Q: The target is an HTH marR-type domain-containing protein.

Target sequence: MDVLFFNSIAEHVKKEINHKCKLSISQTRILLFFDGNNNQPLPMGKLAKGLSISLSTLSRQLQQKKTQDYIEITRSDKDSSKIVCLSEVGLSKVAELKKALSEIEKNLFSKIDTNELTKFTQELKNLSMGYDDFSEMG

Starting minibinder sequence: MTPEERKALEKFLEALILVARGMERNREEALRFVREAERRLRETDDVEEGRRIALYALLFVVSLREQ

The predicted pose of the binder on its target:
Amino acid sequence: MDVLFFNSIAEHVKKEINHKCKLSISQTRILLFFDGNNNQPLPMGKLAKGLSISLSTLSRQLQQKKTQDYIEITRSDKDSSKIVCLSEVGLSKVAELKKALSEIEKNLFSKIDTNELTKFTQELKNLSMGYDDFSEMG
Amino acid sequence: MTPEERKALEKFLEALILVARGMERNREEALRFVREAERRLRETDDVEEGRRIALYALLFVVSLREQ
């Protein structure tokens, strides 16, 4: 698989999300995480684990001005830990994002050349499975 | 899901595995996530769920590369 091919797909998806929704990838992941758990409030530590990022990385992401519009932070009565969920604005943004992602999914997977992916992967497998080792390199 | 749709999604995840193998940081975490996505794809016959699994795997890998 060509790294340039992956970078092109990744940049296309990031640009489409930003164009349609004005969201970064980190904002997108936060919104989709809470959508997947029905906006159940979570302590910062569980949210960081759910997103597979460090607590310090999550803290920086949540401090971004635009991201703060999408979340609500409260303090636990029991231990003062921060509890996070989506705000009403965040819930509205999730709906907008999900509609955009459905369009992006259809366009992406209709435009990916599966024949090129198949040929590339097969060529790598053929080379490793006993293709003649010599080549006419000049 | 048709065989062609499944093949496309499987090849997309195989490409993501190759990308994750080349990462200098967070490589094992990226691999673990994409392997889980491959497992989940095998367990579904719903093309929309399969596409979502693949797109979320892409977003996860991209996010880890940008850290």
């Amino acid at each position: 698989m060509d790294v340039l091919f992956f970078n092109s797909i990744a940049e296309h998806v990031k640009k489409e999300i930003n164009h349609k929704c004005k969201l970064s990838i980190s904002q997108t992941r936060i919104l989709l995480f809470f959508d997947g758990n029905n906006n159940q409030p979570l302590p910062m530590g569980k949210l960081a684990k759910g997103l597979s990022i460090s607590l310090s990385t999550l803290s920086r992401q949540l401090q971004q001005k635009k991201t703060q519009d999408y979340i609500e932070i409260t303090r636990s009565d029991k231990d003062s830990s921060k509890i996070v969920c989506l705000s009403e604005v965040g819930l509205s943004k999730v709906a907008e994002l999900k509609k955009a992602l459905s369009e992006i999914e259809k366009n992406l997977f209709s435009k990916i050349d599966t024949n090129e992916l198949t040929k590339f992967t097969q060529e790598l497998k053929n080379l490793s499975m006993g293709y003649d080792d010599f080549s006419e390199m000049g | 899901m048709t065989p062609e749709e499944r093949k496309a999604l499987e090849k997309f995840l195989e490409a993501l595995i190759l990308v994750a193998r080349g990462m200098e940081r967070n490589r094992e975490e990226a691999l673990r996530f994409v392997r889980e996505a491959e497992r989940r794809l095998r367990e579904t016959d719903d093309v929309e769920e399969g596409r979502r699994i693949a797109l979320y795997a892409l977003l996860f890998v991209v996010s880890l590369r940008e850290q």

A: All structures and binding changes discussed here come from computational prediction, with nothing measured in the lab.

Q: What happens with A15I, in the binder's first helix?

A: Binder A15 only grazes target M1 and L117. With isoleucine there, the modelled interface deteriorates sharply, and the starting design remains the incumbent. The mutant cannot be placed on the target with confidence, so there are no new contacts to interpret. Possibly a bulky, branched side chain does not fit where this helix approaches the target.

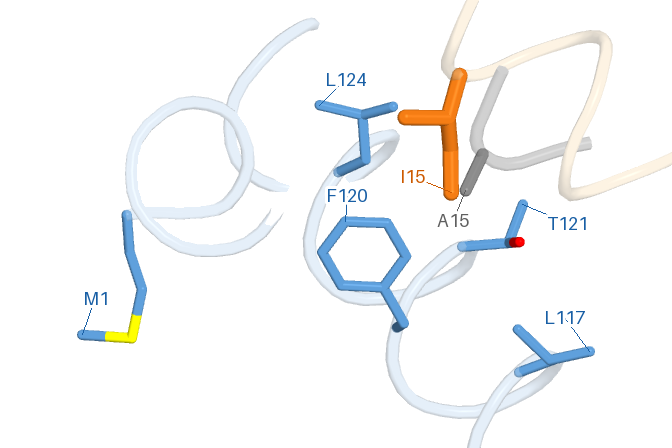
Binder edit A15I, with the old side chain in gray, the new one in orange, and target M1, L117, F120, T121 and L124 in blue. The close-ups each come from a single predicted structure, whose polar contacts are dashed; the description keeps to bonds found in a majority of the models.

Q: What about L55Q, in the third helix?

A: Binder L55 rests against target V13, L101 and E105. The edit is predicted to weaken binding and is dropped. The binder adopts a different pose, in which Q55 meets target M1. A polar amide is probably a poor substitute for leucine against the hydrophobic V13 and L101.

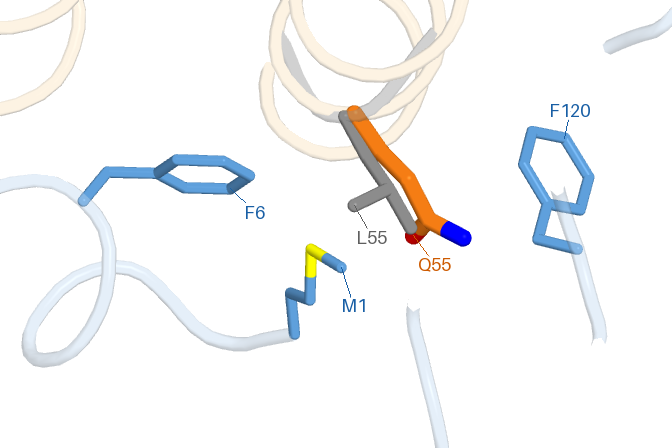
Binder edit L55Q, with the old binder laid onto the new pose and target M1, F6 and F120 drawn.

Q: How does L64E, near the end of that helix, fare?

A: Binder L64 makes only glancing contact with target S52. Glutamate is predicted to be damaging, so the incumbent stands. E64 skims target R29, L51 and S52 without forming a salt bridge. Elsewhere, binder L58 gains contact with target A10, while binder R65 loses its hydrogen bond to target N7. The cost may come from bringing a charge to the interface without a firm partner.

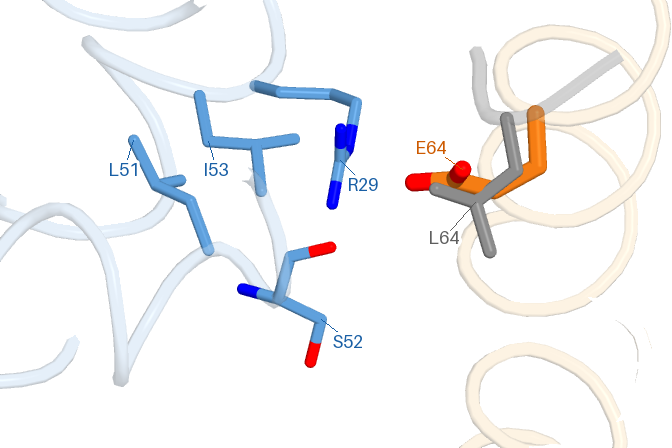
Binder edit L64E, shown with target R29, L51, S52 and I53.

Q: And A8Q, in the first helix?

A: Binder A8 just brushes target T114. The modelled interface improves greatly, and this mutant becomes the incumbent. Q8 hydrogen-bonds to the backbone of target F109 and I112 and lies against F109 and T114. Glutamine's length and amide seem to reach backbone groups that alanine cannot. That apparently outweighs losing the contact of binder A54 with target F109 and the hydrogen bond from binder R65 to target N7. Binder L58 also picks up target A10.

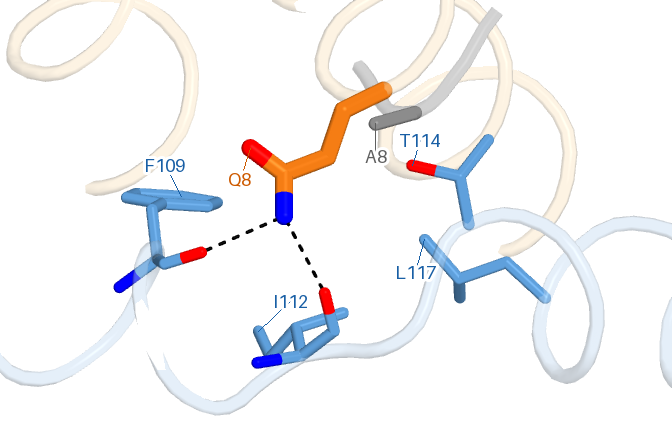
Binder edit A8Q, shown with target F109, I112, T114 and L117.

Q: What does S63G do in the third helix?

A: Binder S63 sits against target R29. The edit is predicted to strengthen binding and joins A8Q in the incumbent. G63 has only faint contact with target I25 and R29. Binder Q67 now meets target I53, while binder L58 and F60 lose their packing against target A10 and S52, respectively. Removing the side chain may let the helix settle differently, but the contacts offer no clear explanation.

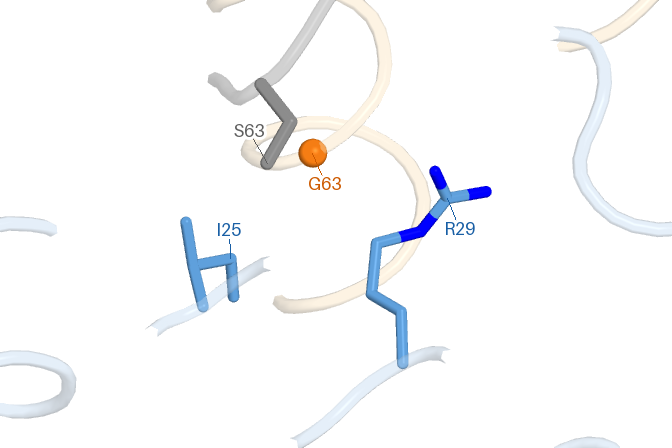
Binder edit S63G, shown with target I25 and R29.

Q: How about L9F, in the first helix?

A: Binder L9 leans on target F109. The modelled interaction gets weaker, so leucine stays. F9 still meets F109, while binder R51 gains contact with target K106 and binder R52 gains a backbone hydrogen bond with target E105. Those gains do not account for the result; perhaps the rigid ring fits less comfortably than leucine.

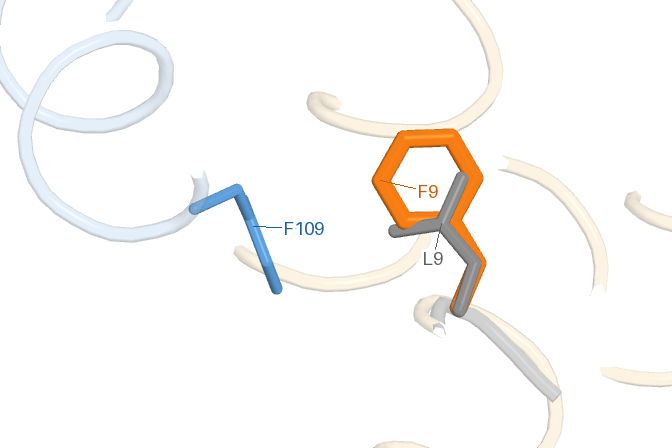
Binder edit L9F, shown with target F109.

Q: What is the effect of L55D, in the third helix?

A: In the incumbent, binder L55 still contacts target V13, L101 and E105. Aspartate is predicted to impair binding and is not kept. D55 retains only E105, placing one negative charge beside another. Repulsion probably contributes, but since neutral glutamine is also unfavorable, the likely shared cause is lost hydrophobic packing against V13 and L101.

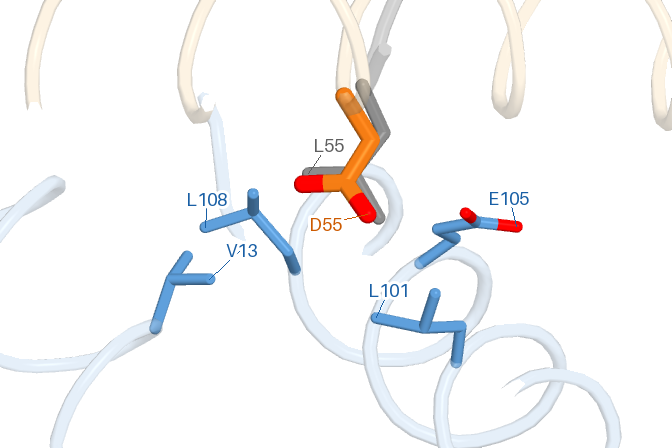
Binder edit L55D, shown with target V13, L101, E105 and L108.

Q: And L59H, one turn further along?

A: Binder L59 nestles against target I17 and I25. The modelled interface deteriorates, leaving the incumbent unchanged. H59 contacts target A10 and V13 instead. Binder R51 and L58 gain target K106 and I9, respectively, but binder L55 loses target L101, binder L64 loses target S52, and the salt bridge from binder E66 to target K14 disappears. The polar ring seems ill suited to the isoleucine patch and may unsettle its neighbors.

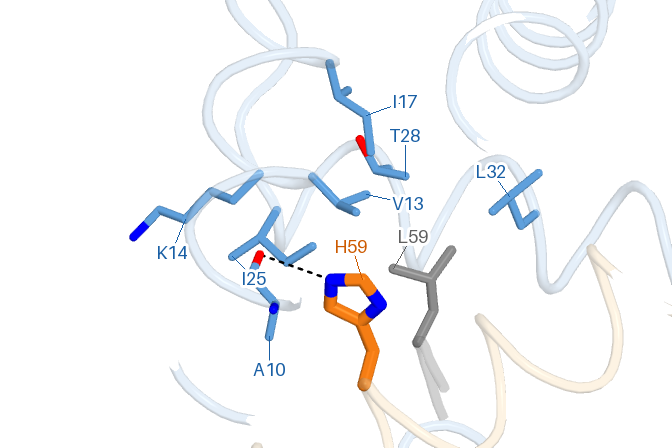
Binder edit L59H, shown with target A10, V13, K14, I17, I25, T28 and L32.

Q: What about L59I at the same position?

A: The edit again replaces the leucine that touches target I17 and I25. It is predicted to be tolerated, with no clear advantage, so L59 stays. Isoleucine preserves those contacts and adds target T28. Together with the histidine result, this suggests that aliphatic character matters more here than exact branching.

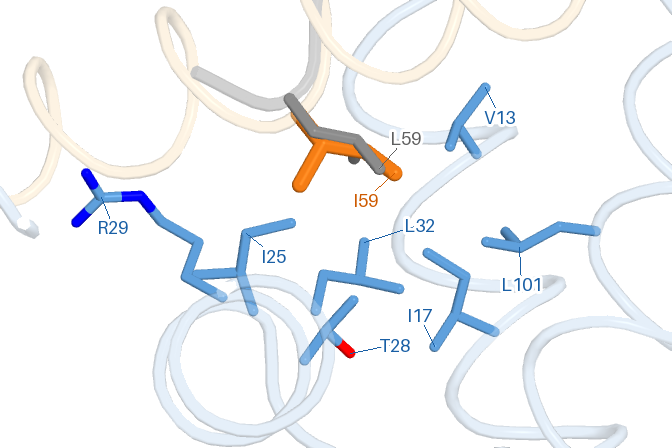
Binder edit L59I, shown with target V13, I17, I25, T28, R29, L32 and L101.

Q: How does G22Y, late in the first helix, turn out?

A: Binder G22 scarcely reaches target Y131. Predicted binding is essentially unchanged, and the incumbent keeps glycine. Y22 forms a hydrogen bond to target S128, but such a bond at the edge of an interface may do little more than replace one with water.

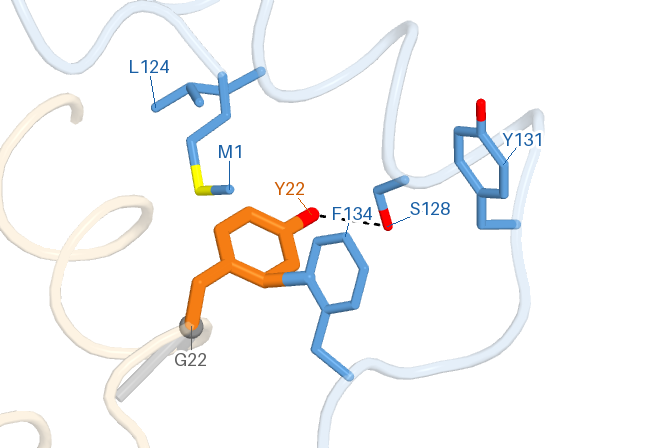
Binder edit G22Y, shown with target M1, L124, S128, Y131 and F134.

Q: And R21E, right beside it?

A: Binder R21 lightly touches target Y131 and D132. The charge reversal is predicted to be tolerated but is not carried forward. E21 has no consistent contact with the target, which suggests that this position contributes little with either charge.

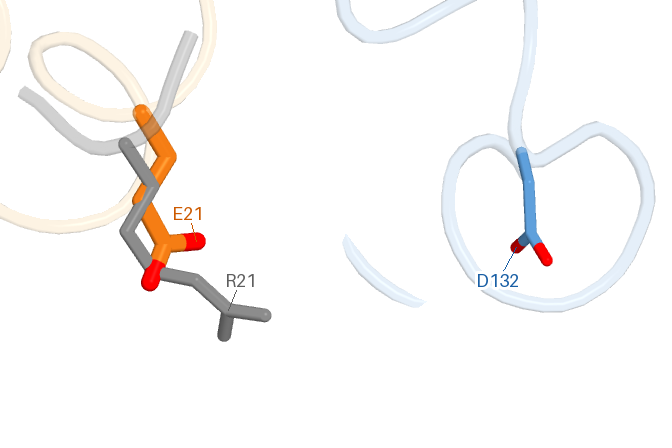
Binder edit R21E, shown with target D132.

Q: What happens when K7E and L18E are combined in the first helix?

A: Binder K7 contacts target T114, and binder L18 lies across target T121, L124 and K125. The modelled interaction stays about the same, so neither edit is adopted. E7 keeps T114, E18 keeps L124 and K125, and binder K11 gains target T114. Both sites may be exposed enough to accept a charge, although opposing effects could also cancel.

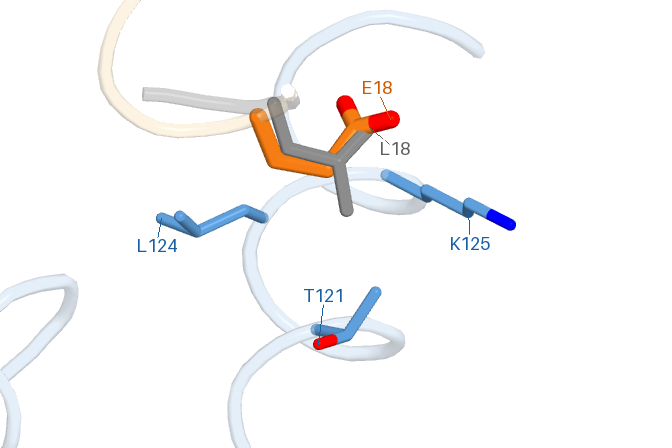
Binder edit L18E, shown with target T121, L124 and K125.

Q: What about L58M together with R65E, in the third helix?

A: Binder L58 presses against target F6 and V13, while binder R65 only skims target F6 and N7. The pair is predicted to be damaging and is set aside. M58 keeps F6 but trades V13 for target I9 and A10, E65 grazes target V3, and binder R52 gains target L101. Shifted hydrophobic packing could be responsible, but neither edit can be blamed individually.

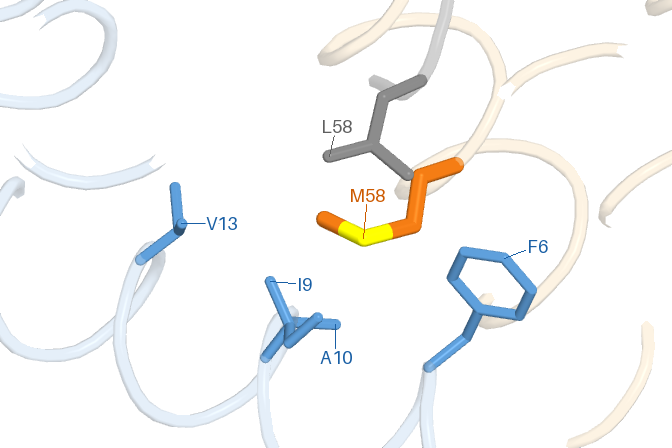
Binder edit L58M, shown with target F6, I9, A10 and V13.

Q: How does L18A in the first helix fare with F60D in the third?

A: Binder L18 touches target T121, L124 and K125, and binder F60 has only marginal contact with target R29 and S52. This mutant is predicted to improve binding and becomes the incumbent. A18 keeps just L124, while D60 forms a salt bridge with R29. Binder K11 and F33 gain target T114 and S52, respectively, and binder A15 gains a backbone hydrogen bond with target T121. The charge pair is a plausible contributor, and alanine may let the first helix sit closer, but their effects cannot be separated.

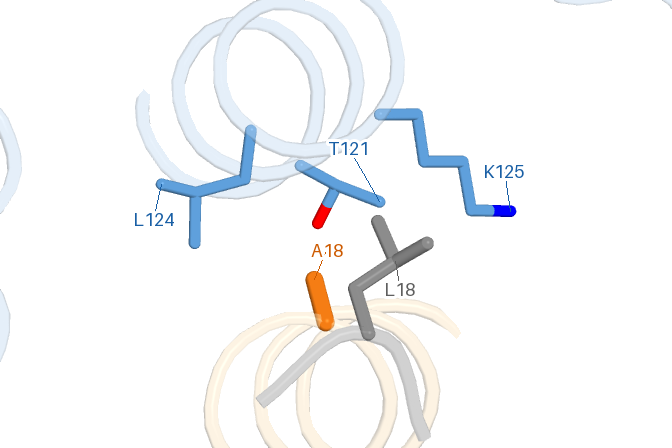
Binder edit L18A, shown with target T121, L124 and K125.

Q: What does E14D do in the first helix?

A: Binder E14 hardly contacts target T121. The modelled interface holds steady, so glutamate remains. D14 touches T121 just as lightly, and shortening a side chain that is so little engaged probably changes little.

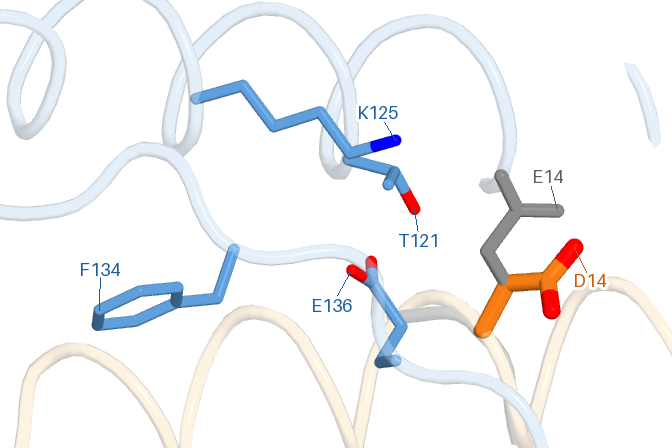
Binder edit E14D, shown with target T121, K125, F134 and E136.

Q: And V19I, in the same helix?

A: Binder V19 sits against target F6 and F120. The edit is predicted to be tolerated without benefit, and the incumbent keeps valine. I19 holds those contacts and also reaches target L124. Valine apparently covers this aromatic patch well enough already.

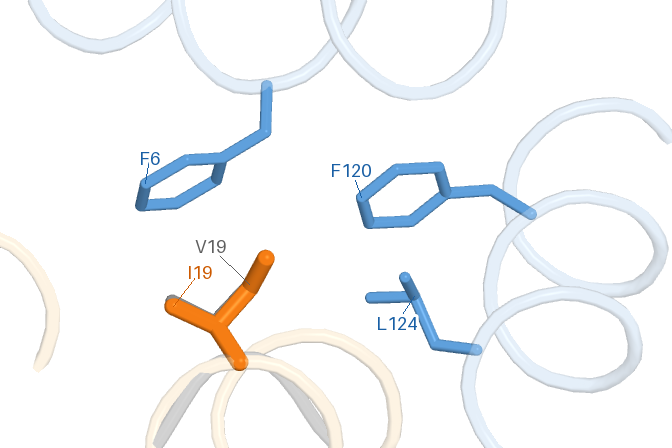
Binder edit V19I, shown with target F6, F120 and L124.

Q: Which design ranks highest overall?

A: It is the incumbent carrying A8Q, L18A, F60D and S63G. Its interface is confidently predicted and ranks far above that of the starting design.

Final sequence: MTPEERKQLEKFLEALIAVARGMERNREEALRFVREAERRLRETDDVEEGRRIALYALLDVVGLREQ

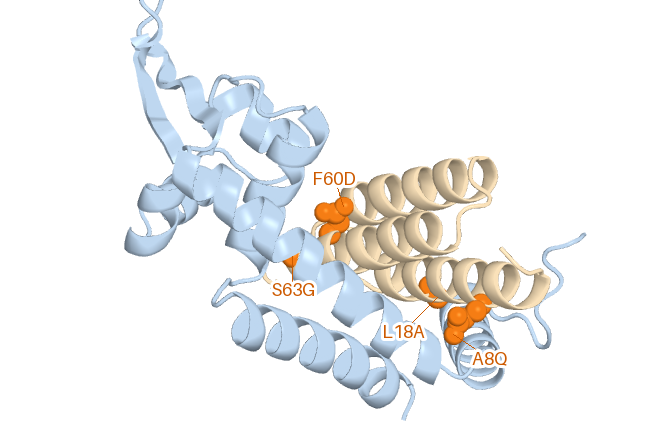
The whole final complex, with the target in pale blue, the binder in pale orange and the side chains that differ from the start as orange spheres.

Q: What does this target want from a binder?

A: The predictions favor a hydrophobic face built from the binder's first and third helices. On the first, binder L9 and F12 cover target F109, while binder L16 and V19 cover target F6. On the third, binder L55 meets target V13 and L101, binder L58 meets target F6 and V13, and binder L59 meets target I17. Aliphatic side chains suit that stretch, and isoleucine is an acceptable alternative at binder positions 19 and 59.

Around this face, they favor polar groups with definite partners, above all glutamine at binder position 8, which reaches the target backbone at F109 and I112. Acidic binder residues at 60 and 66 pair with target R29 and K14, although the evidence for D60 comes only in combination with A18. Small residues are preferred at binder positions 15 and 63, while 14, 21 and 22 appear indifferent to the edits tried.

The predictions argue against polar replacements for binder L55 or L59, isoleucine at 15, phenylalanine at 9, glutamate at 64, and L58M combined with R65E. They favor preserving the hydrophobic fit over simply adding contacts.